The target is a BsuPI domain-containing protein, annotated as an intracellular proteinase inhibitor, from a Euryarchaeota archaeon. The site spans strands and loops that mix aromatic side chains with charged, mostly acidic ones. The binder is an antibody Fv. Every structure and outcome here is a computed prediction, plausible but never measured.

Target sequence: MLLVLPTLQGPDRVDPRRGHLVVEMDRTTYGIGELVRFSLYNGKGDAIFLACSAPWVVSRAIEGEWRWVEDHPCEGGAIPLESGATYAASWRSETQNASASLVPVEPGYYRLDVIAFPCPETWDGCRFVDLPAFFWIR

Starting design: VH: EVQLVESGGGLIQPGGSLRLSCAASGLTVSDFKMSWVRQAPGKGLEWVSVLGVSGTTYYAGSVKGRFTISRDNSKNTLYLQMNSLRAEDTAVYYCARIAPIFYMDVWGQGTTVTVSS VL: DIQMTQSPSSLSASVGDRVTITCRASQSGFFILNWYQQKPGKAPKLLIYAADKLHSGVPSRFSGSGSGTDFTLTISSLQPEDFATYYCQQDKFWKGTTFGPGTKVDIK

The two are predicted to dock like this:
């Protein structure tokens, strides 16, 4: 059954994510109220650091600017994400109305930003990186 | 045009109360995190409080328990209720909106609060 | 809490000079660093966010750099409209924020 092993990958093959921090969405377009799944892959050679356990925000393009949609609390300290590891999360594309009931967010063009530091805070040049991903809700 | 306009400053004695208002035009206050920042005469900027879009509030230690940030969405206005005022609360008070990547990109012109006996 | 310091507290410079202002956090941490300009009698104005990104409409003579505890704002060729006080700001994202004490840039 398993006649081919992963080690048979040729030396010339390059994972396009190697050396990079990659945010991946499960889709580029979602239905109204659909669960939005995404991940951050650490393709760098060393650990990176997430700002907290849920280190991301969502905004929507309205009249030429990005407006907050999701600003949930981000508690705790930074969390290491080892080389080759993946942080996976989901956003239920809902918000509270005036009666504190959850309703789907409006259709539109959206942006998700992951808050990360691509190296230990003590290394030279280690700065916050903004890792955006864009998607539609239709 | 996007604008924030503060009002409600004035002269008050220690222990008194004031409510500051920040009226917005060209933006909806409930779409942004909103903040109060103050500046004492001849001094630098000091963060006071922030109100998140979901209603979560945070306060600087120097004002916690005395100041309350709030908004009225029907009036598109942010408020700062200031109680138990002290001389060290004397400052120009600015409101500011916070963009989704945590920077203050729109500021009002400020309103002056003077706490003196 | 993270305290911010700035150096120098003031400086005098001529039009055309290269000006460098530093901002230092009292401890290392994971925070965003922003820079603001304030002219007398006016509200602050955003210049730089996330240490090195220019806000829309800010001239390219402004640049930011740094990481960890040490950050720098540079004006490559000072212009008459750049005489102002400059503030750094650290933001721990959802929790709170602290401004530096400011650096005043005066005409020589």
């Amino acid at each position: 059954m398993l006649l081919v092993l992963p080690t048979l990958q040729g030396p010339d093959r390059v994972d396009p994510r190697r050396g990079h921090l990659v945010v991946e969405m499960d889709r580029t377009t979602y239905g109204i109220g659909e669960l939005v799944r995404f991940s951050l892959y650490n393709g760098k050679g060393d650990a990176i650091f997430l700002a907290c356990s849920a280190p991301w925000v969502v905004s929507r393009a309205i009249e030429g600017e990005w407006r907050w949609v999701e600003d949930h609390p981000c508690e705790g300290g930074a969390i290491p994400l080892e080389s080759g590891a993946t942080y996976a999360a989901s956003w239920r594309s809902e918000t509270q109305n005036a009666s504190a009931s959850l309703v789907p967010v409006e259709p539109g063009y959206y942006r998700l930003d992951v808050i990360a530091f691509p190296c230990p805070e003590t290394w030279d040049g280690c700065r916050f990186v903004d890792l955006p991903a864009f998607f539609w809700i239709r | 045009e996007v604008q924030l306009v503060e009002s409600g400053g004035g002269l008050i004695q220690p222990g008194g109360s004031l409510r500051l208002s920040c009226a917005a035009s060209g933006l909806t206050v409930s779409d942004f995190k909103m903040s109060w920042v103050r500046q004492a005469p001849g001094k630098g900027l000091e963060w006071v409080s922030v109100l998140g879009v979901s209603g979560t509030t945070y306060y600087a230690g120097s004002v916690k328990g005395r100041f309350t940030i709030s908004r009225d969405n029907s009036k598109n206005t942010l408020y700062l209720q200031m109680n138990s005022l002290r001389a060290e609360d004397t400052a120009v008070y600015y409101c500011a909106r916070i963009a989704p990547i945590f920077y203050m990109d729109v500021w009002g012109q400020g309103t002056t609060v003077t706490v003196s006996s | 809490d993270i305290q911010m310091t700035q150096s120098p507290s003031s400086l005098s410079a001529s039009v055309g000079d290269r000006v460098t202002i530093t901002c230092r956090a009292s401890q290392s941490g994971f925070f965003i660093l922003n820079w603001y300009q304030q002219k007398p009698g006016k509200a602050p104005k955003l210049l730089i966010y996330a240490a090195d990104k220019l806000h829309s409409g800010v001239p390219s003579r402004f640049s930011g750099s740094g990481s960890g505890t040490d950050f720098t704002l540079t004006i490559s060729s000072l212009q008459p409209e750049d005489f102002a006080t400059y503030y750094c700001q650290q933001d721990k994202f959802w929790k709170g924020t602290t401004f530096g004490p400011g650096t005043k840039v005066d005409i020589k």

H: and L: mark the binder's heavy and light chains, and unprefixed residues belong to the target. Numbering is sequential along each chain. Each trial modifies the current lead, initially the starting design.

What happens with H:Val53→Ala, H:Pro100→Ala and L:Lys95→Gln? The valine touches Trp68 and Asp71, the proline nestles against Ser59, Trp66, Arg67 and Trp68, and the lysine grazes Cys74 and Gly76.

Result: The calculation strongly disfavors this trial. No reliable binding arrangement emerges, so lost packing around Trp68 is only a guess at the cause.

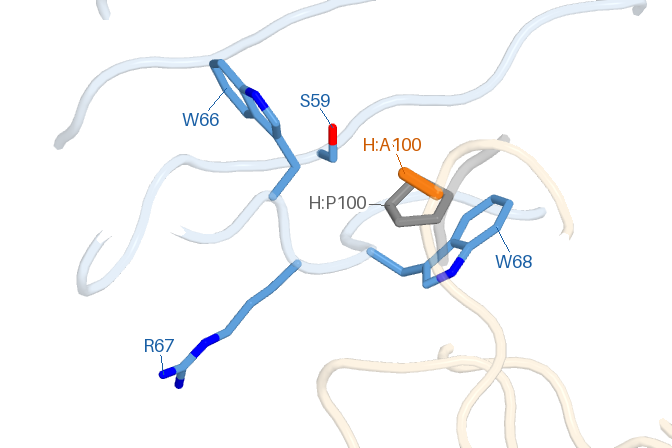
H:Pro100→Ala beside Ser59, Trp66, Arg67 and Trp68, with the old side chain gray, the new one orange and target residues blue. Throughout, dashed lines are the polar contacts of just the one model drawn; a bond that most other predictions lack is treated as absent in the text.

How about H:Lys33→Pro, H:Ile98→Glu and L:Leu33→Tyr? The lysine rests on Trp68, the isoleucine's backbone hydrogen-bonds to it, and the leucine has no lasting target contact.

Result: These swaps are predicted to diminish binding greatly. Both heavy-chain positions keep their contacts, but H:Phe32 loses Trp68, and H:Pro100 loses Ser59 and Trp66. A rigid proline or a new charge may unsettle the neighboring loops.

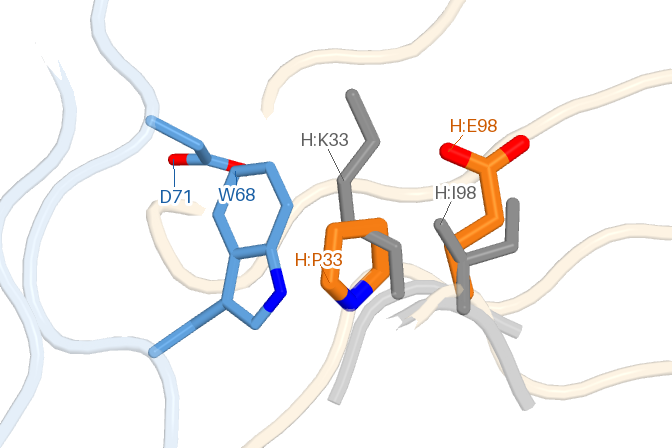
H:Lys33→Pro and H:Ile98→Glu with Trp68 and Asp71.

What do H:Gly52→Ala and L:Phe31→Ile do? The glycine brushes Asp71, while the phenylalanine skims Phe117 and Phe128.

Result: The design is far inferior by the score and cannot be placed confidently on the target. Such faint original contacts do not explain the drop.

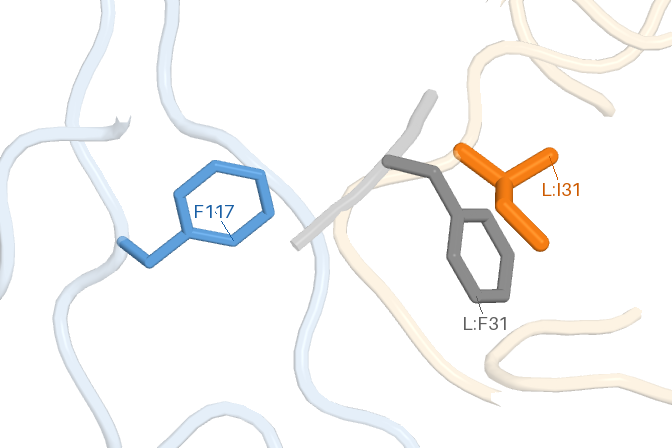
L:Phe31→Ile near Phe117.

What follows from H:Phe32→Leu and L:Phe93→Leu? The heavy-chain ring lies against Arg67 and Trp68, the light-chain ring against Ile115, Phe117 and Phe128.

Result: The calculation disfavors the pair. H:Leu32 makes no stable contact, L:Leu93 only grazes the target, and H:Asp31 loses its backbone hydrogen bond with Trp68. Broad aromatic rings probably cover these patches better than leucine can.

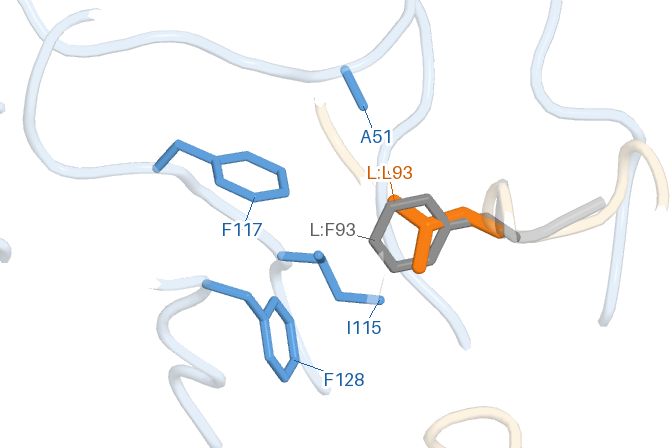
L:Phe93→Leu among Ala51, Ile115, Phe117 and Phe128.

How do H:Ile101→Leu and L:Phe30→Val fare? The isoleucine meets Asp113 and Phe128, and the phenylalanine meets Phe49, Ala78, Phe117 and Glu121.

Result: Together they are predicted to boost binding, and this design becomes the current lead. H:Leu101 additionally reaches Asp130, while L:Val30 sits against Ala78, Phe117 and Trp123. A compact hydrophobic side chain may suit that aromatic corner, though either swap could be responsible.

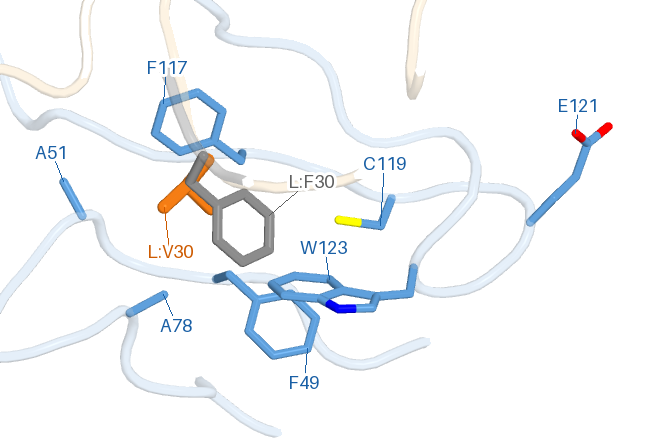
L:Phe30→Val with Phe49, Ala78, Phe117, Glu121 and Trp123.

What about H:Thr56→Asp with H:Arg97→Ser? The threonine just reaches Pro73, and the arginine forms a salt bridge with Glu65.

Result: By the score, this trial is far inferior. H:Asp56 leans on Pro73 but brings its negative charge near Asp71, and H:Ser97 loses the bridge. Both changes plausibly suit an acidic surface poorly.

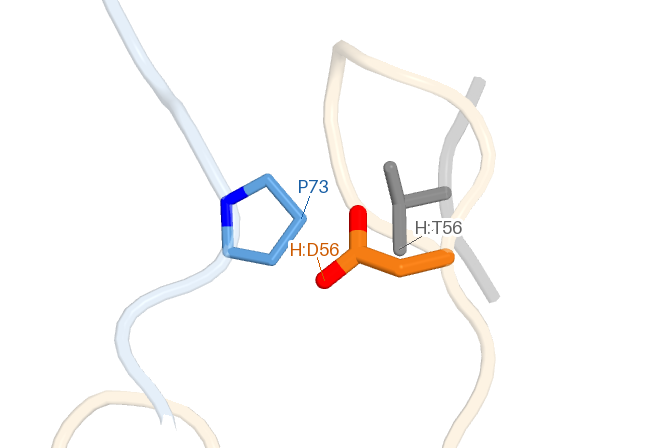
H:Thr56→Asp next to Pro73.

What comes of H:Phe32→Leu, H:Arg97→Thr and L:Trp94→Leu? The phenylalanine contacts Arg67 and Trp68, and the arginine pairs with Glu65. The tryptophan lies along the loop from Asp71 to Cys74, hydrogen-bonding to its backbone.

Result: The combination is heavily disfavored by the calculation, with no trustworthy complex to inspect. Removing aromatic surface, a positive charge and tryptophan's hydrogen-bond donor may weaken several anchors at once.

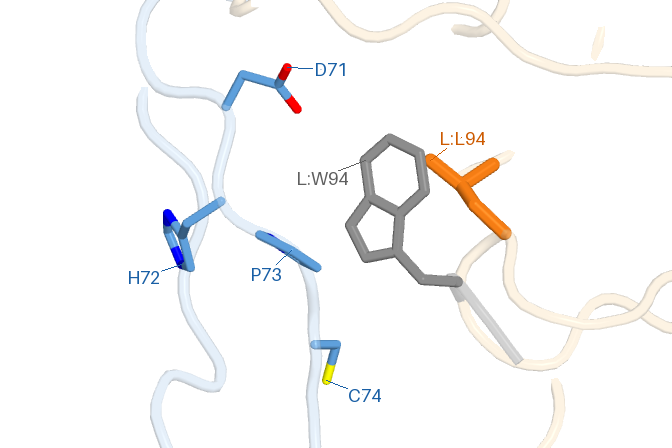
L:Trp94→Leu alongside Asp71, His72, Pro73 and Cys74.

How does H:Lys33→Pro behave with L:Val30→Leu? The lysine now touches Trp68 and Asp71, and the valine touches Ala78, Phe117 and Trp123.

Result: Predicted binding diminishes sharply. H:Pro33 keeps only Trp68, L:Leu30 trades Trp123 for Ala51, and the binder shifts, loosening L:Trp94 from His72 and Pro73. The proline is a suspect again, but it is never tested alone.

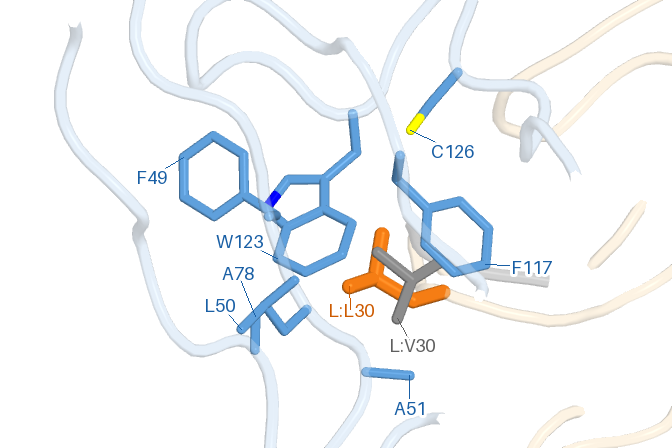
L:Val30→Leu with Ala51, Ala78, Phe117 and Trp123.

What changes with H:Ser54→Lys and L:Lys95→Arg? The serine lightly contacts Asp71, and L:Lys95 hydrogen-bonds to the backbone of Gly76.

Result: The calculation favors this design, making it the current lead. H:Lys54 forms a salt bridge with Glu70, whereas L:Arg95 finds no consistent partner here. The new charge pair is a plausible reason, although the swaps are not separated.

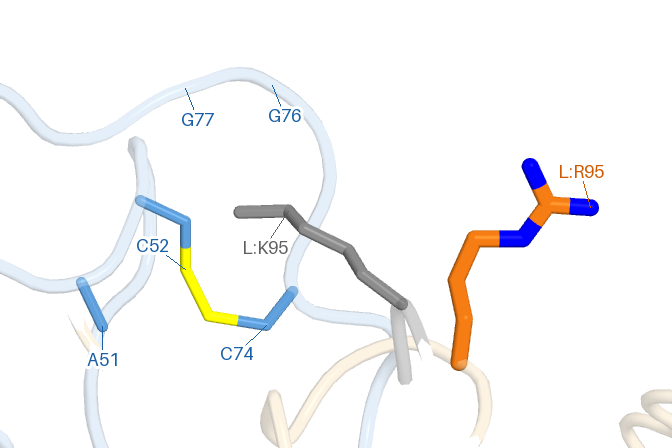
L:Lys95→Arg near Cys74, Gly76 and Gly77.

What if H:Val29→Leu accompanies L:Val30→Phe? The heavy-chain valine has no persistent target contact, while the light-chain one rests on Ala78 and Phe117.

Result: This design is inferior by the score. L:Phe30 regains Phe49 and Glu121, and H:Leu29 remains uninvolved. The contacts do not explain the loss, though it fits a preference for the smaller L:Val30.

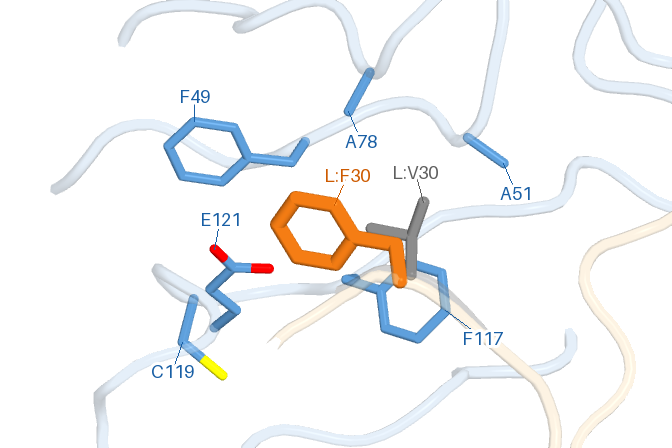
L:Val30→Phe among Phe49, Ala78, Phe117 and Glu121.

What is the effect of H:Lys54→Ile and L:Asp52→Gln? The lysine is salt-bridged to Glu70, the aspartate to Arg127.

Result: The swaps are predicted to diminish binding substantially. H:Ile54 contacts Asp71 and Gln96, and L:Gln52 still touches Arg127, but the bridges vanish and the binder moves. Those charge pairs probably help hold its orientation.

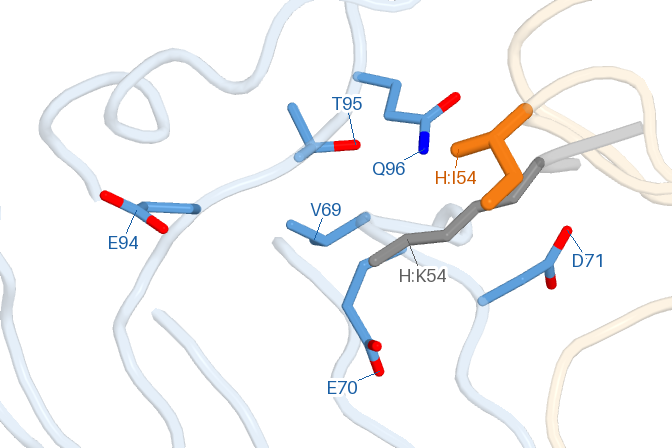
H:Lys54→Ile with Glu70, Asp71 and Gln96.

How do H:Lys33→Arg, H:Val53→Ile and H:Thr56→Arg compare? The lysine lies on Trp68 and now salt-bridges Asp71, the valine touches the same residues, and the threonine brushes Pro73.

Result: Superior by the score, this design becomes the current lead. H:Arg33 keeps the bridge and also presses against Asp71, H:Ile53 extends to Val69, and H:Arg56 settles on Pro73. Fuller packing and added positive charge near an acidic stretch may both contribute.

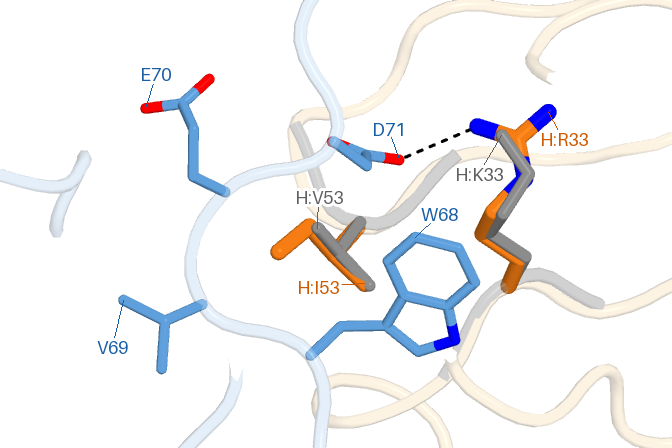
H:Val53→Ile and H:Lys33→Arg beside Trp68, Val69, Glu70 and Asp71.

What about H:Asp31→Asn with L:Arg95→Tyr? The aspartate salt-bridges Arg67 and shares a backbone hydrogen bond with Trp68. In the current lead, L:Arg95 pairs with Glu75.

Result: The trial is disfavored by the calculation. H:Asn31 keeps the backbone bond, and L:Tyr95 contacts Cys74, Glu75 and Gly76, but these neutral interactions apparently cannot replace the salt bridges.

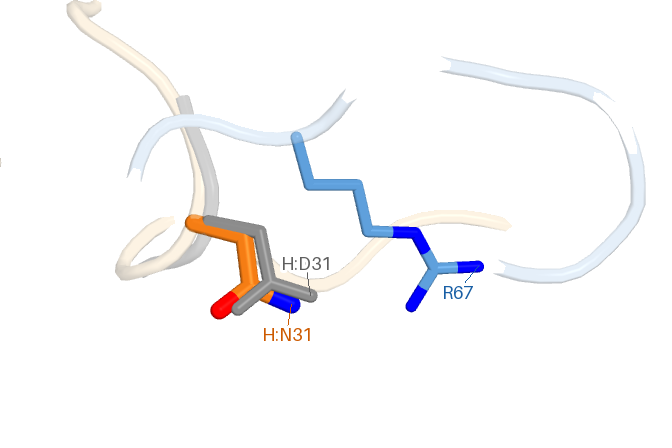
H:Asp31→Asn next to Arg67.

What happens with H:Arg33→Leu and H:Pro100→Arg? The arginine engages Trp68 and Asp71, while the proline sits against Ser59, Trp66, Arg67 and Trp68.

Result: Binding is predicted to diminish. H:Leu33 keeps its packing but loses the salt bridge. H:Arg100 bridges to Asp113 and Asp130, yet approaches the like-charged Arg111 and leaves Ser59, Arg67 and Trp68. These costs seem to outweigh the new charge pairs.

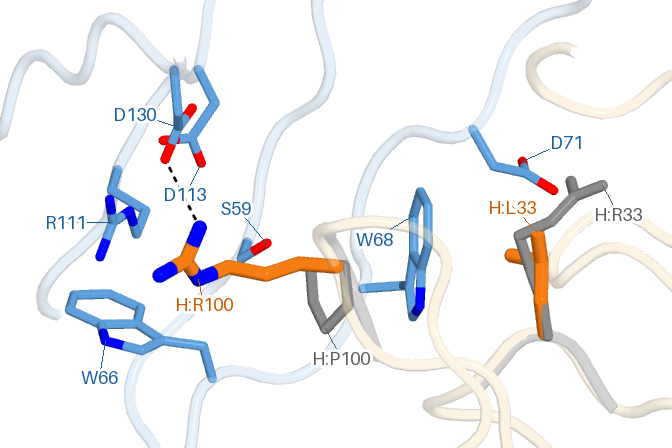
H:Pro100→Arg and H:Arg33→Leu with Trp66, Trp68, Asp71, Arg111, Asp113 and Asp130.

The best design overall carries H:Lys33→Arg, H:Val53→Ile, H:Ser54→Lys, H:Thr56→Arg, H:Ile101→Leu, L:Phe30→Val and L:Lys95→Arg. By the score, it is far superior to the start.

Final design: VH: EVQLVESGGGLIQPGGSLRLSCAASGLTVSDFRMSWVRQAPGKGLEWVSVLGIKGRTYYAGSVKGRFTISRDNSKNTLYLQMNSLRAEDTAVYYCARIAPLFYMDVWGQGTTVTVSS VL: DIQMTQSPSSLSASVGDRVTITCRASQSGVFILNWYQQKPGKAPKLLIYAADKLHSGVPSRFSGSGSGTDFTLTISSLQPEDFATYYCQQDKFWRGTTFGPGTKVDIK

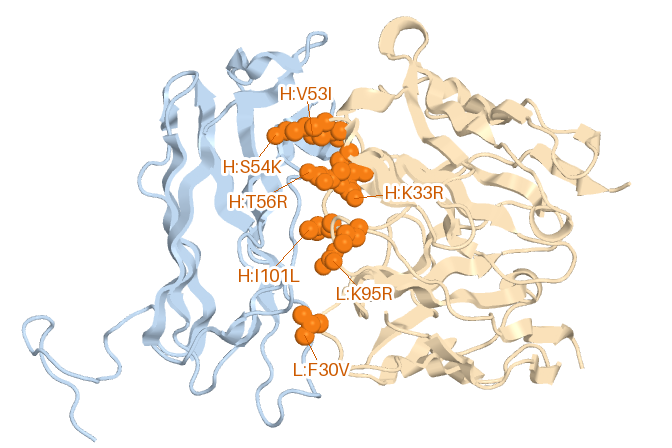
The final complex, with the target pale blue, the binder pale orange and side chains that differ from the start as orange spheres.

So what does this target want? Because swaps always come in groups, each position's preference is an inference. The predictions favor matched charges: H:Arg97, H:Lys54, H:Arg33 and L:Arg95 facing Glu65, Glu70, Asp71 and Glu75 respectively, with H:Asp31 opposite Arg67 and L:Asp52 opposite Arg127.

They also favor surrounding Trp68 with aromatic H:Phe32, branched H:Ile53 and compact H:Pro100. On the light chain, they prefer large rings at L:Phe93, over Ile115 and Phe117, and at L:Trp94, along the Pro73 loop, with a small hydrophobic L:Val30 near Ala78. They argue against neutralizing salt bridges, shrinking those rings, replacing H:Arg33 with proline, or putting like charges beside Asp71 or Arg111.